# Fitting a minibinder to a UPF0033 domain

The surface covered by this binder ran from a cysteine-containing loop across two helical stretches of a UPF0033 domain-containing protein from Rhodobacterales. It offered a mixture of hydrophobic, basic and acidic side chains.

The target sequence: MDTDAYDPGIPPDLVIDTRGLLCPLPVLRARKALKALEPGAILEMSADDPAARIDVPHFCTEQGHVLLSLREDGADLVFRLRKGG

The starting design, a helical minibinder of 93 residues: SLKAAIEELEELVEFVVELMILLSKHLIRYVRKNRFPGSLALAEHTLGDMKGMSALIKVIIREVPFKKKVVARVKKGLEELKELMEELERALQ

Here is the predicted structure of the unmutated complex.
Amino acid sequence: MDTDAYDPGIPPDLVIDTRGLLCPLPVLRARKALKALEPGAILEMSADDPAARIDVPHFCTEQGHVLLSLREDGADLVFRLRKGG
Amino acid sequence: SLKAAIEELEELVEFVVELMILLSKHLIRYVRKNRFPGSLALAEHTLGDMKGMSALIKVIIREVPFKKKVVARVKKGLEELKELMEELERALQ
């Protein structure tokens, strides 16, 4: 049984915009946003620095969060993260 | 207050240095295992970003009156980061 099923239809608990920021500033913003959330909550974040494609997944691994999805829209990258406990 | 703002910046700078150290170690492993041109280009771009942030941090610790202990820790972290970024440059060859 999949106990961590993600439903992309569920709206995120918080949305932040980090476009215009270079690595590692997007994940710094994400860290601040995640501190305000309870474990299990979903953060959606946008970025336009290509480095975010490697920085955000690594940040999630190192800080104990779950990368749920990455959606690309031109140069924009939209991540959904679940706060770990 | 100015003192509280400086202390917040100290924490942010220390965290950013730690993030870049961890990311550099990850990138070294990443490029050694992923030799596709797109993978290497992404790592090179990320290295450029970290070099720029490292340069900015050097200016911050010179111009903003951080506590002596914090400056020492940041300088030590930047030295480690420099060596990692040099290793990453070699791995990108």

Structures and outcomes alike came from computation, not from experiment. Each design was built on the best one so far, the incumbent, and compared with it.

## Around the target's Ile54 and Cys23

With Tyr30→Phe engineered into binder helix 1, the target was predicted to find it a far looser partner. Tyrosine had rested against target Ile54; without its hydroxyl, the binder could not be placed reliably. That contact alone did not explain so large a loss.

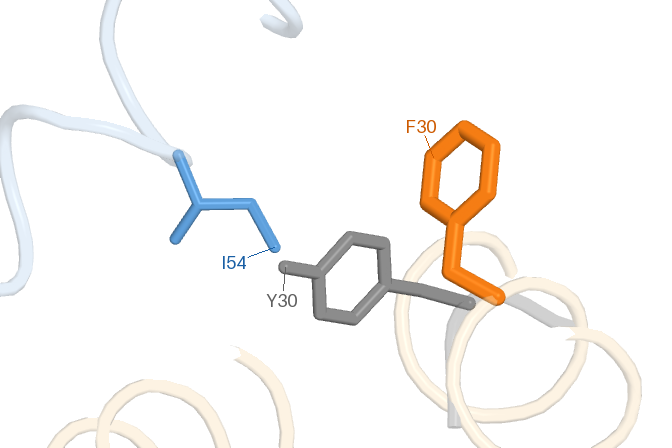
Tyr30→Phe overlaid on the earlier pose near target Ile54, with the old side chain gray, the new orange and the target blue. In every panel, a dashed line is a polar contact in that particular model; a bond that most other predictions lack is treated as absent in the text.

When we introduced Asp49→Trp in helix 2, we saw much looser predicted binding. The binder's aspartate had touched target Cys23, close to the like charge of the target's own Asp49. Tryptophan removed that charge but gave no trustworthy complex to inspect.

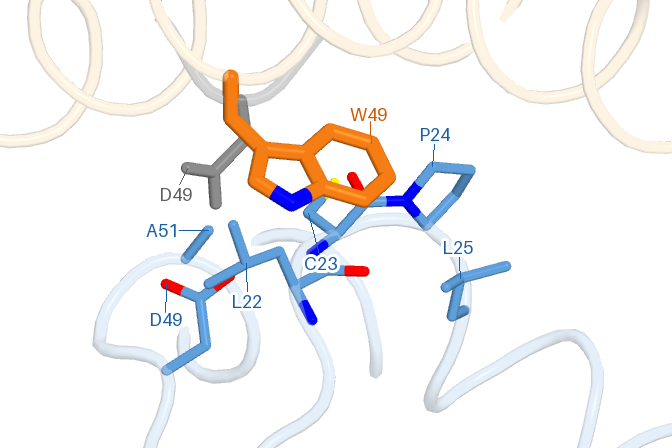
Asp49→Trp overlaid on the earlier pose near target Cys23, Pro24 and Asp49.

According to the prediction, the Asp49→Gln variant bound far worse than the incumbent. Glutamine also left the binder's placement uncertain, so tryptophan's bulk was probably not the whole story.

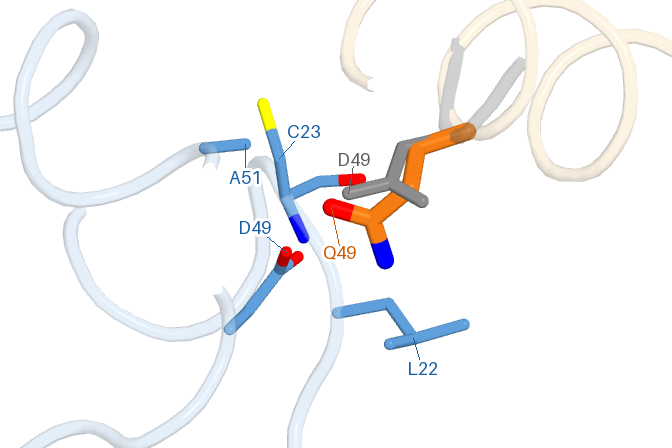
Asp49→Gln overlaid on the earlier pose near target Cys23 and Asp49.

## Along the binder's first helix

For Leu19→Trp/Leu23→Tyr, the computed call was worse. Binder Leu19 had only grazed target Val27 and Phe59, while Leu23 lay against Asp55 and His58. Both new rings reached more of the target and formed hydrogen bonds with Asp55. Perhaps together they crowded the site, though neither could be blamed individually.

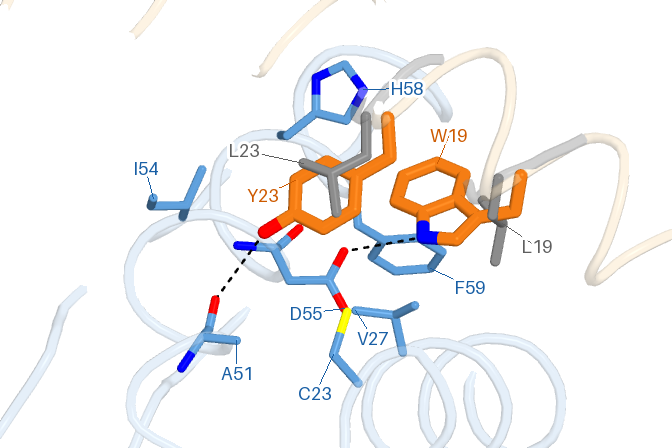
Leu19→Trp/Leu23→Tyr among target Val27, Asp55, His58 and Phe59.

Relative to the incumbent, Leu12→Asp was predicted to be strongly beneficial for binding. Aspartate kept leucine's contact with target Leu28 and added a salt bridge to Lys32. Binder Glu8 also paired with that lysine, and binder Leu19 settled against Val27. An acid apparently suited this basic edge better than a hydrocarbon, and this design became the incumbent.

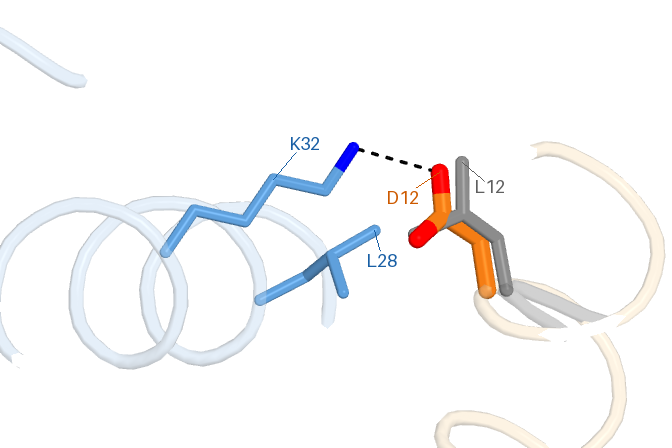
Leu12→Asp beside target Leu28 and Lys32.

As far as modelled binding went, Asp12→Trp/Asp49→His was severely detrimental. It removed both the acid paired with target Lys32 and an aspartate that, in this incumbent, hydrogen-bonded to the backbone of target Cys23. No dependable arrangement emerged, and either substitution could have been responsible.

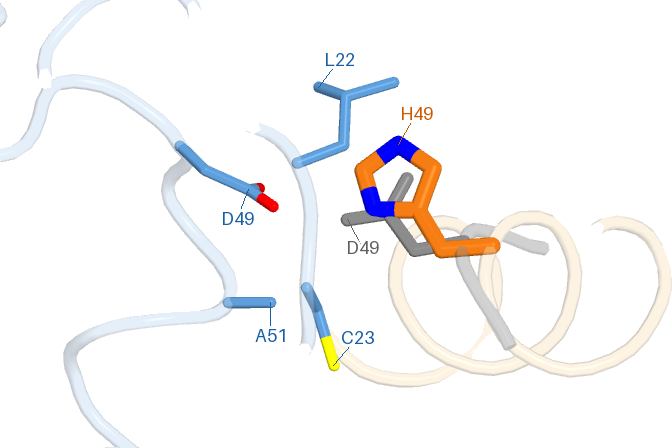
Asp49→His near target Leu22, Cys23 and Asp49.

With Val16→Ile/Glu44→Arg built in, the target was expected to find the binder an essentially unchanged partner. Isoleucine kept valine's contact with target Pro24 and reached Leu28, without evident benefit. Position 44, on helix 2, made no lasting contact either way.

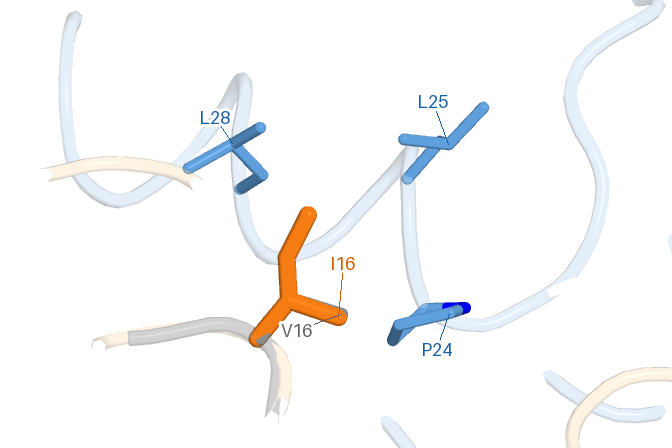
Val16→Ile beside target Pro24, Leu25 and Leu28.

On introducing Phe15→Tyr/Asp49→Tyr, we saw far looser computed binding. Binder Phe15 had lain against target Leu28, Arg31 and Phe59, and binder Asp49 against Cys23. The variant had no reliable placement, leaving the two tyrosines' roles unresolved.

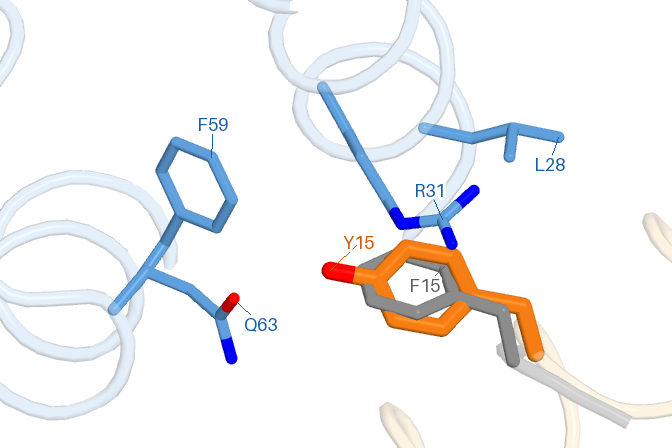
Phe15→Tyr near target Leu28, Arg31 and Phe59.

## Facing the target's Asp55 and His58

The prediction had the Leu22→Ser/Ala43→Val variant binding better than the incumbent. On helix 1, binder Leu22 had leaned on target Glu62; serine instead hydrogen-bonded to His58, as did the backbone of binder Leu23. Position 43 only brushed target Ile54 before and after. A small polar residue plausibly suited these polar neighbours, but serine was never tested alone. Both substitutions were carried forward.

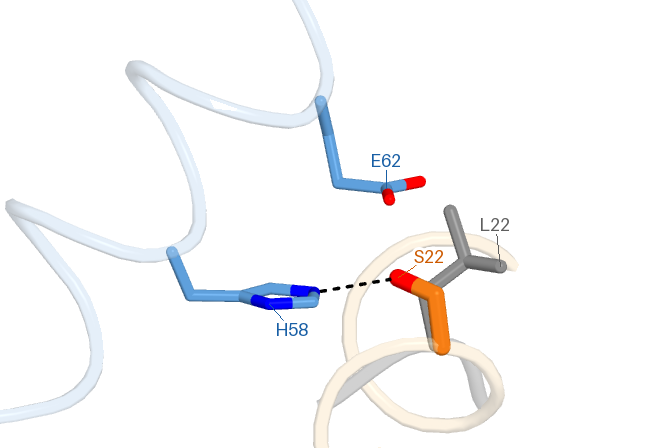
Leu22→Ser beside target His58 and Glu62.

For Leu19→Arg/His45→Ile, the predicted call was no real difference. Arginine exchanged leucine's contact with target Val27 for Pro24 and Phe59, a salt bridge to Asp55 and a hydrogen bond to His58. On helix 2, isoleucine kept target Pro50 but lost histidine's contact with Ala51 and hydrogen bond to target Asp49. The bonds from binder Ser22 and Leu23 to His58 also disappeared, so gains and losses may have cancelled.

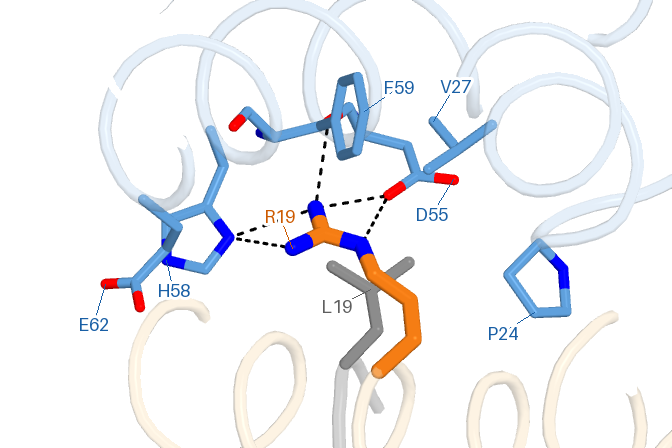
Leu19→Arg among target Pro24, Asp55, His58 and Phe59.

Against the incumbent, Leu19→His was expected to be beneficial for binding. Histidine retained target Val27, packed against Phe59 and hydrogen-bonded to Asp55, while binder His26 and Tyr30 gained contact with Ile54. Its compact polar ring seemed to fit a site that was partly hydrophobic and partly acidic. Tryptophan and arginine had reached Asp55 too, but their companion substitutions blurred the comparison. This design became the incumbent.

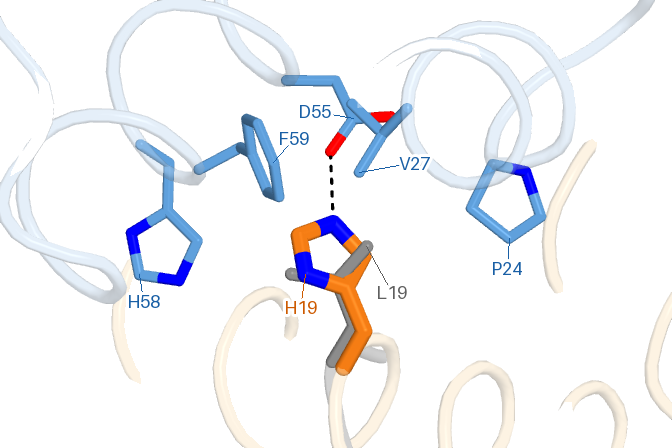
Leu19→His among target Val27, Asp55 and Phe59.

## The target's cysteine loop and adjoining helix

As far as predicted binding went, Asp49→Leu was neutral. Leucine kept target Cys23, added target Leu22 and removed the like-charge pairing. The earlier failures at this position had come in other backgrounds, so this incumbent may have been more forgiving.

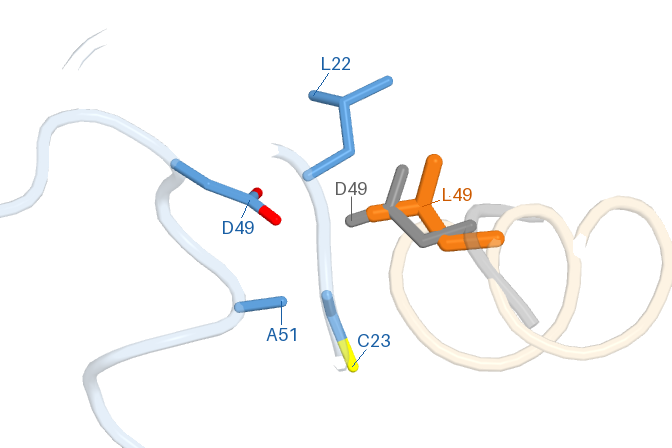
Asp49→Leu beside target Leu22, Cys23 and Asp49.

With His45→Leu/Met53→Trp engineered into helix 2, the target was predicted to find a looser partner. Leucine kept target Pro50 but gave up Ala51 and the hydrogen bond to target Asp49. Tryptophan preserved methionine's contacts with target Pro24 and Leu25 and bonded to the Cys23 backbone. Elsewhere, binder Ser22 gained Glu62, but Val16 lost Leu28 and His26 lost Ile54. The missing histidine, the larger ring or both might have shifted the fit.

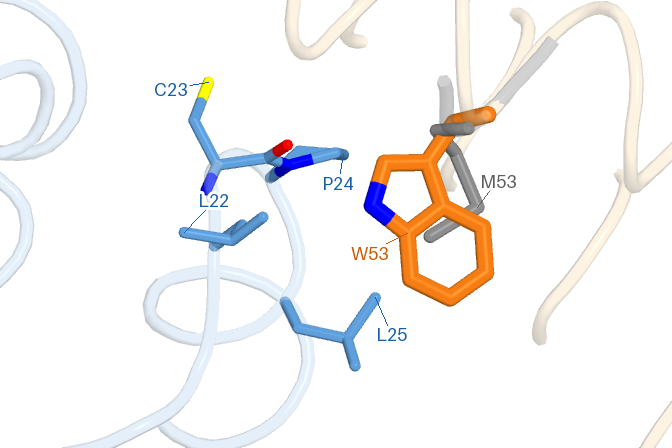
Met53→Trp beside target Cys23, Pro24 and Leu25.

When we introduced Phe15→Tyr alone, modelled binding held steady. The ring still met target Val27, Leu28 and Arg31, though no longer Phe59. This cast suspicion on Asp49→Tyr in the earlier pair, although the incumbent had since changed.

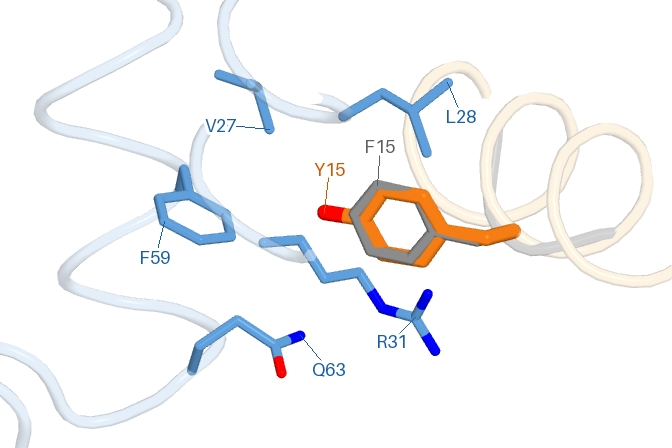
Phe15→Tyr among target Val27, Leu28, Arg31 and Phe59.

According to the prediction, the Asp49→Glu variant bound much as the incumbent did. The longer acid reached target Leu22 and hydrogen-bonded to the Cys23 backbone, but its charge remained near target Asp49.

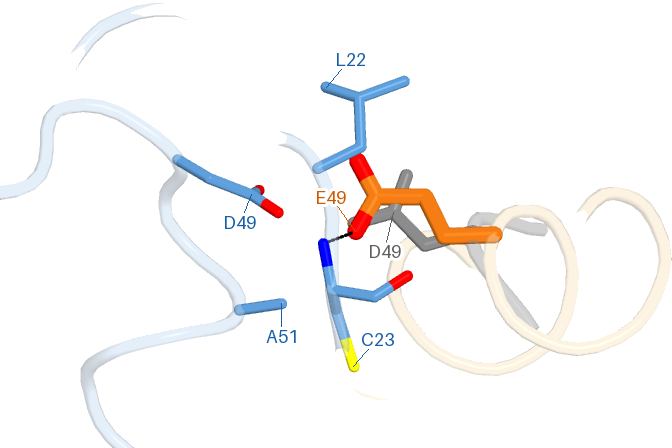
Asp49→Glu beside target Leu22, Cys23 and Asp49.

## The Ile54 edge and the binder's third helix

For Tyr30→Val, the computed call was no appreciable difference. Valine scarcely reached target Ile54, suggesting that the ring's packing there was dispensable in this incumbent.

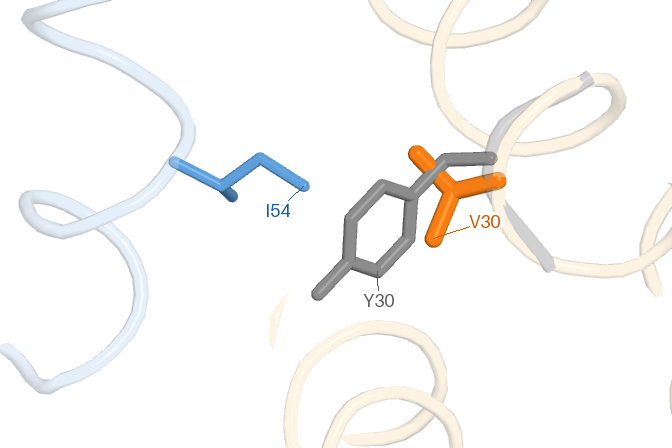
Tyr30→Val near target Ile54.

Relative to the incumbent, His26→Phe/Glu83→Lys was predicted to be neutral. Phenylalanine covered target Ile54 and His58 as histidine had, so either ring seemed to serve, although binder Leu23 lost touch with Asp55. Position 83, on helix 3, had no persistent target contact with either charge.

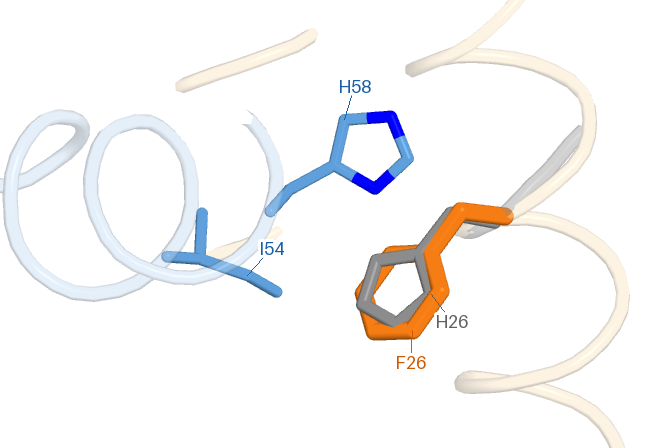
His26→Phe beside target Ile54 and His58.

As far as expected binding went, Tyr30→Gln was neutral. Binder positions 30 and 26 let go of target Ile54, and Leu23 of Asp55. Binder Pro37 came against Ile54, perhaps compensating.

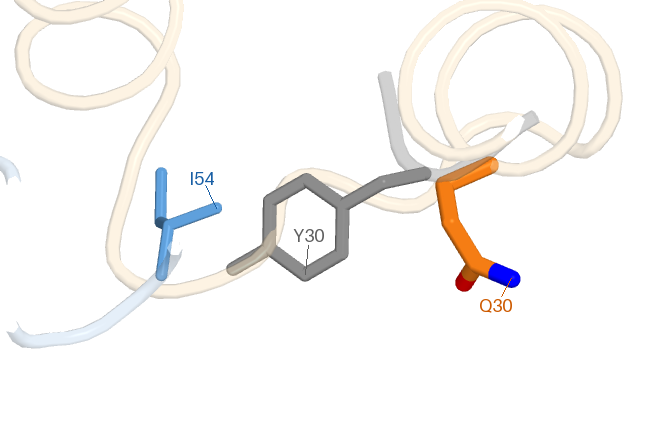
Tyr30→Gln near target Ile54.

With Val71→Ile built into helix 3, the target was predicted to find much the same partner. Neither side chain made sustained contact with it, and the incumbent stood.

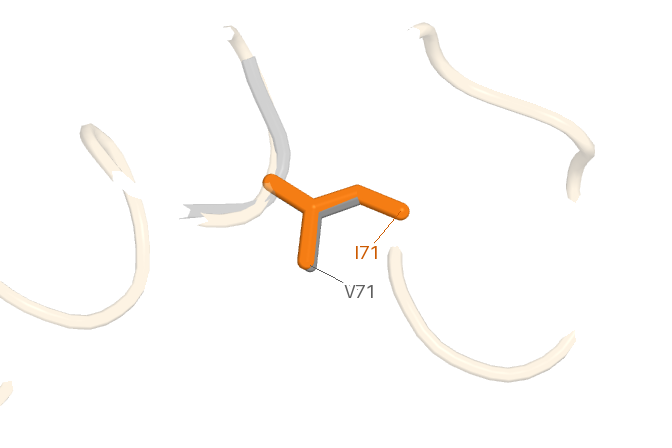
Val71→Ile, with no target residue near enough to draw.

## What the target wanted

The best design carried Leu12→Asp/Leu19→His/Leu22→Ser/Ala43→Val. Its interface was modelled with confidence, and its predicted binding was far better than the starting design's.

Its sequence: SLKAAIEELEEDVEFVVEHMISLSKHLIRYVRKNRFPGSLALVEHTLGDMKGMSALIKVIIREVPFKKKVVARVKKGLEELKELMEELERALQ

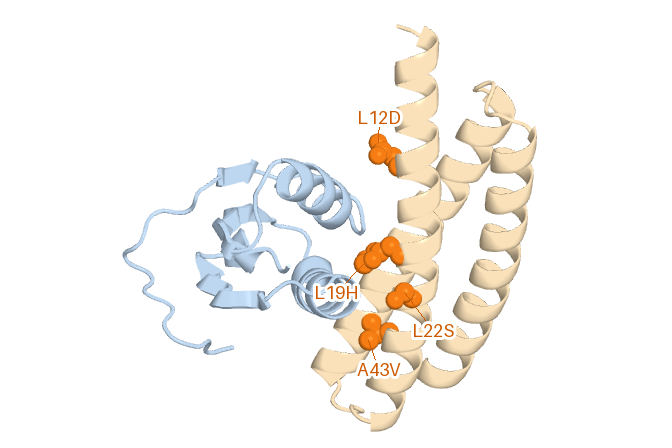
The final complex, with the target pale blue, the binder pale orange and the substituted side chains as orange spheres.

The predictions favored polar partners around a hydrophobic centre. At the basic edge, that meant an acid at binder position 12 joining Glu8 on target Lys32, with binder Glu11 pairing with Arg31 and Lys35. Further along, it meant histidine at 19 for target Asp55 and serine at 22 for His58, the latter tested only alongside Val43.

Binder Phe15, Val16, Met20 and Met53 covered the target patch from Pro24 to Leu28, while Leu23, Leu27 and Leu42 covered the stretch from Pro50 to His58; several were never varied. Binder His45 supplied a hydrogen bond to target Asp49, and neither design lacking it improved. Positions 15 and 26 accepted alternative rings.

The predictions argued against pairing large aromatics at 19 and 23, or Leu45 with Trp53. They also counselled caution at binder positions 30 and 49, where some substitutions were tolerated in the best design, others failed badly in earlier ones, and none helped. Extra contacts alone did not ensure tighter predicted binding.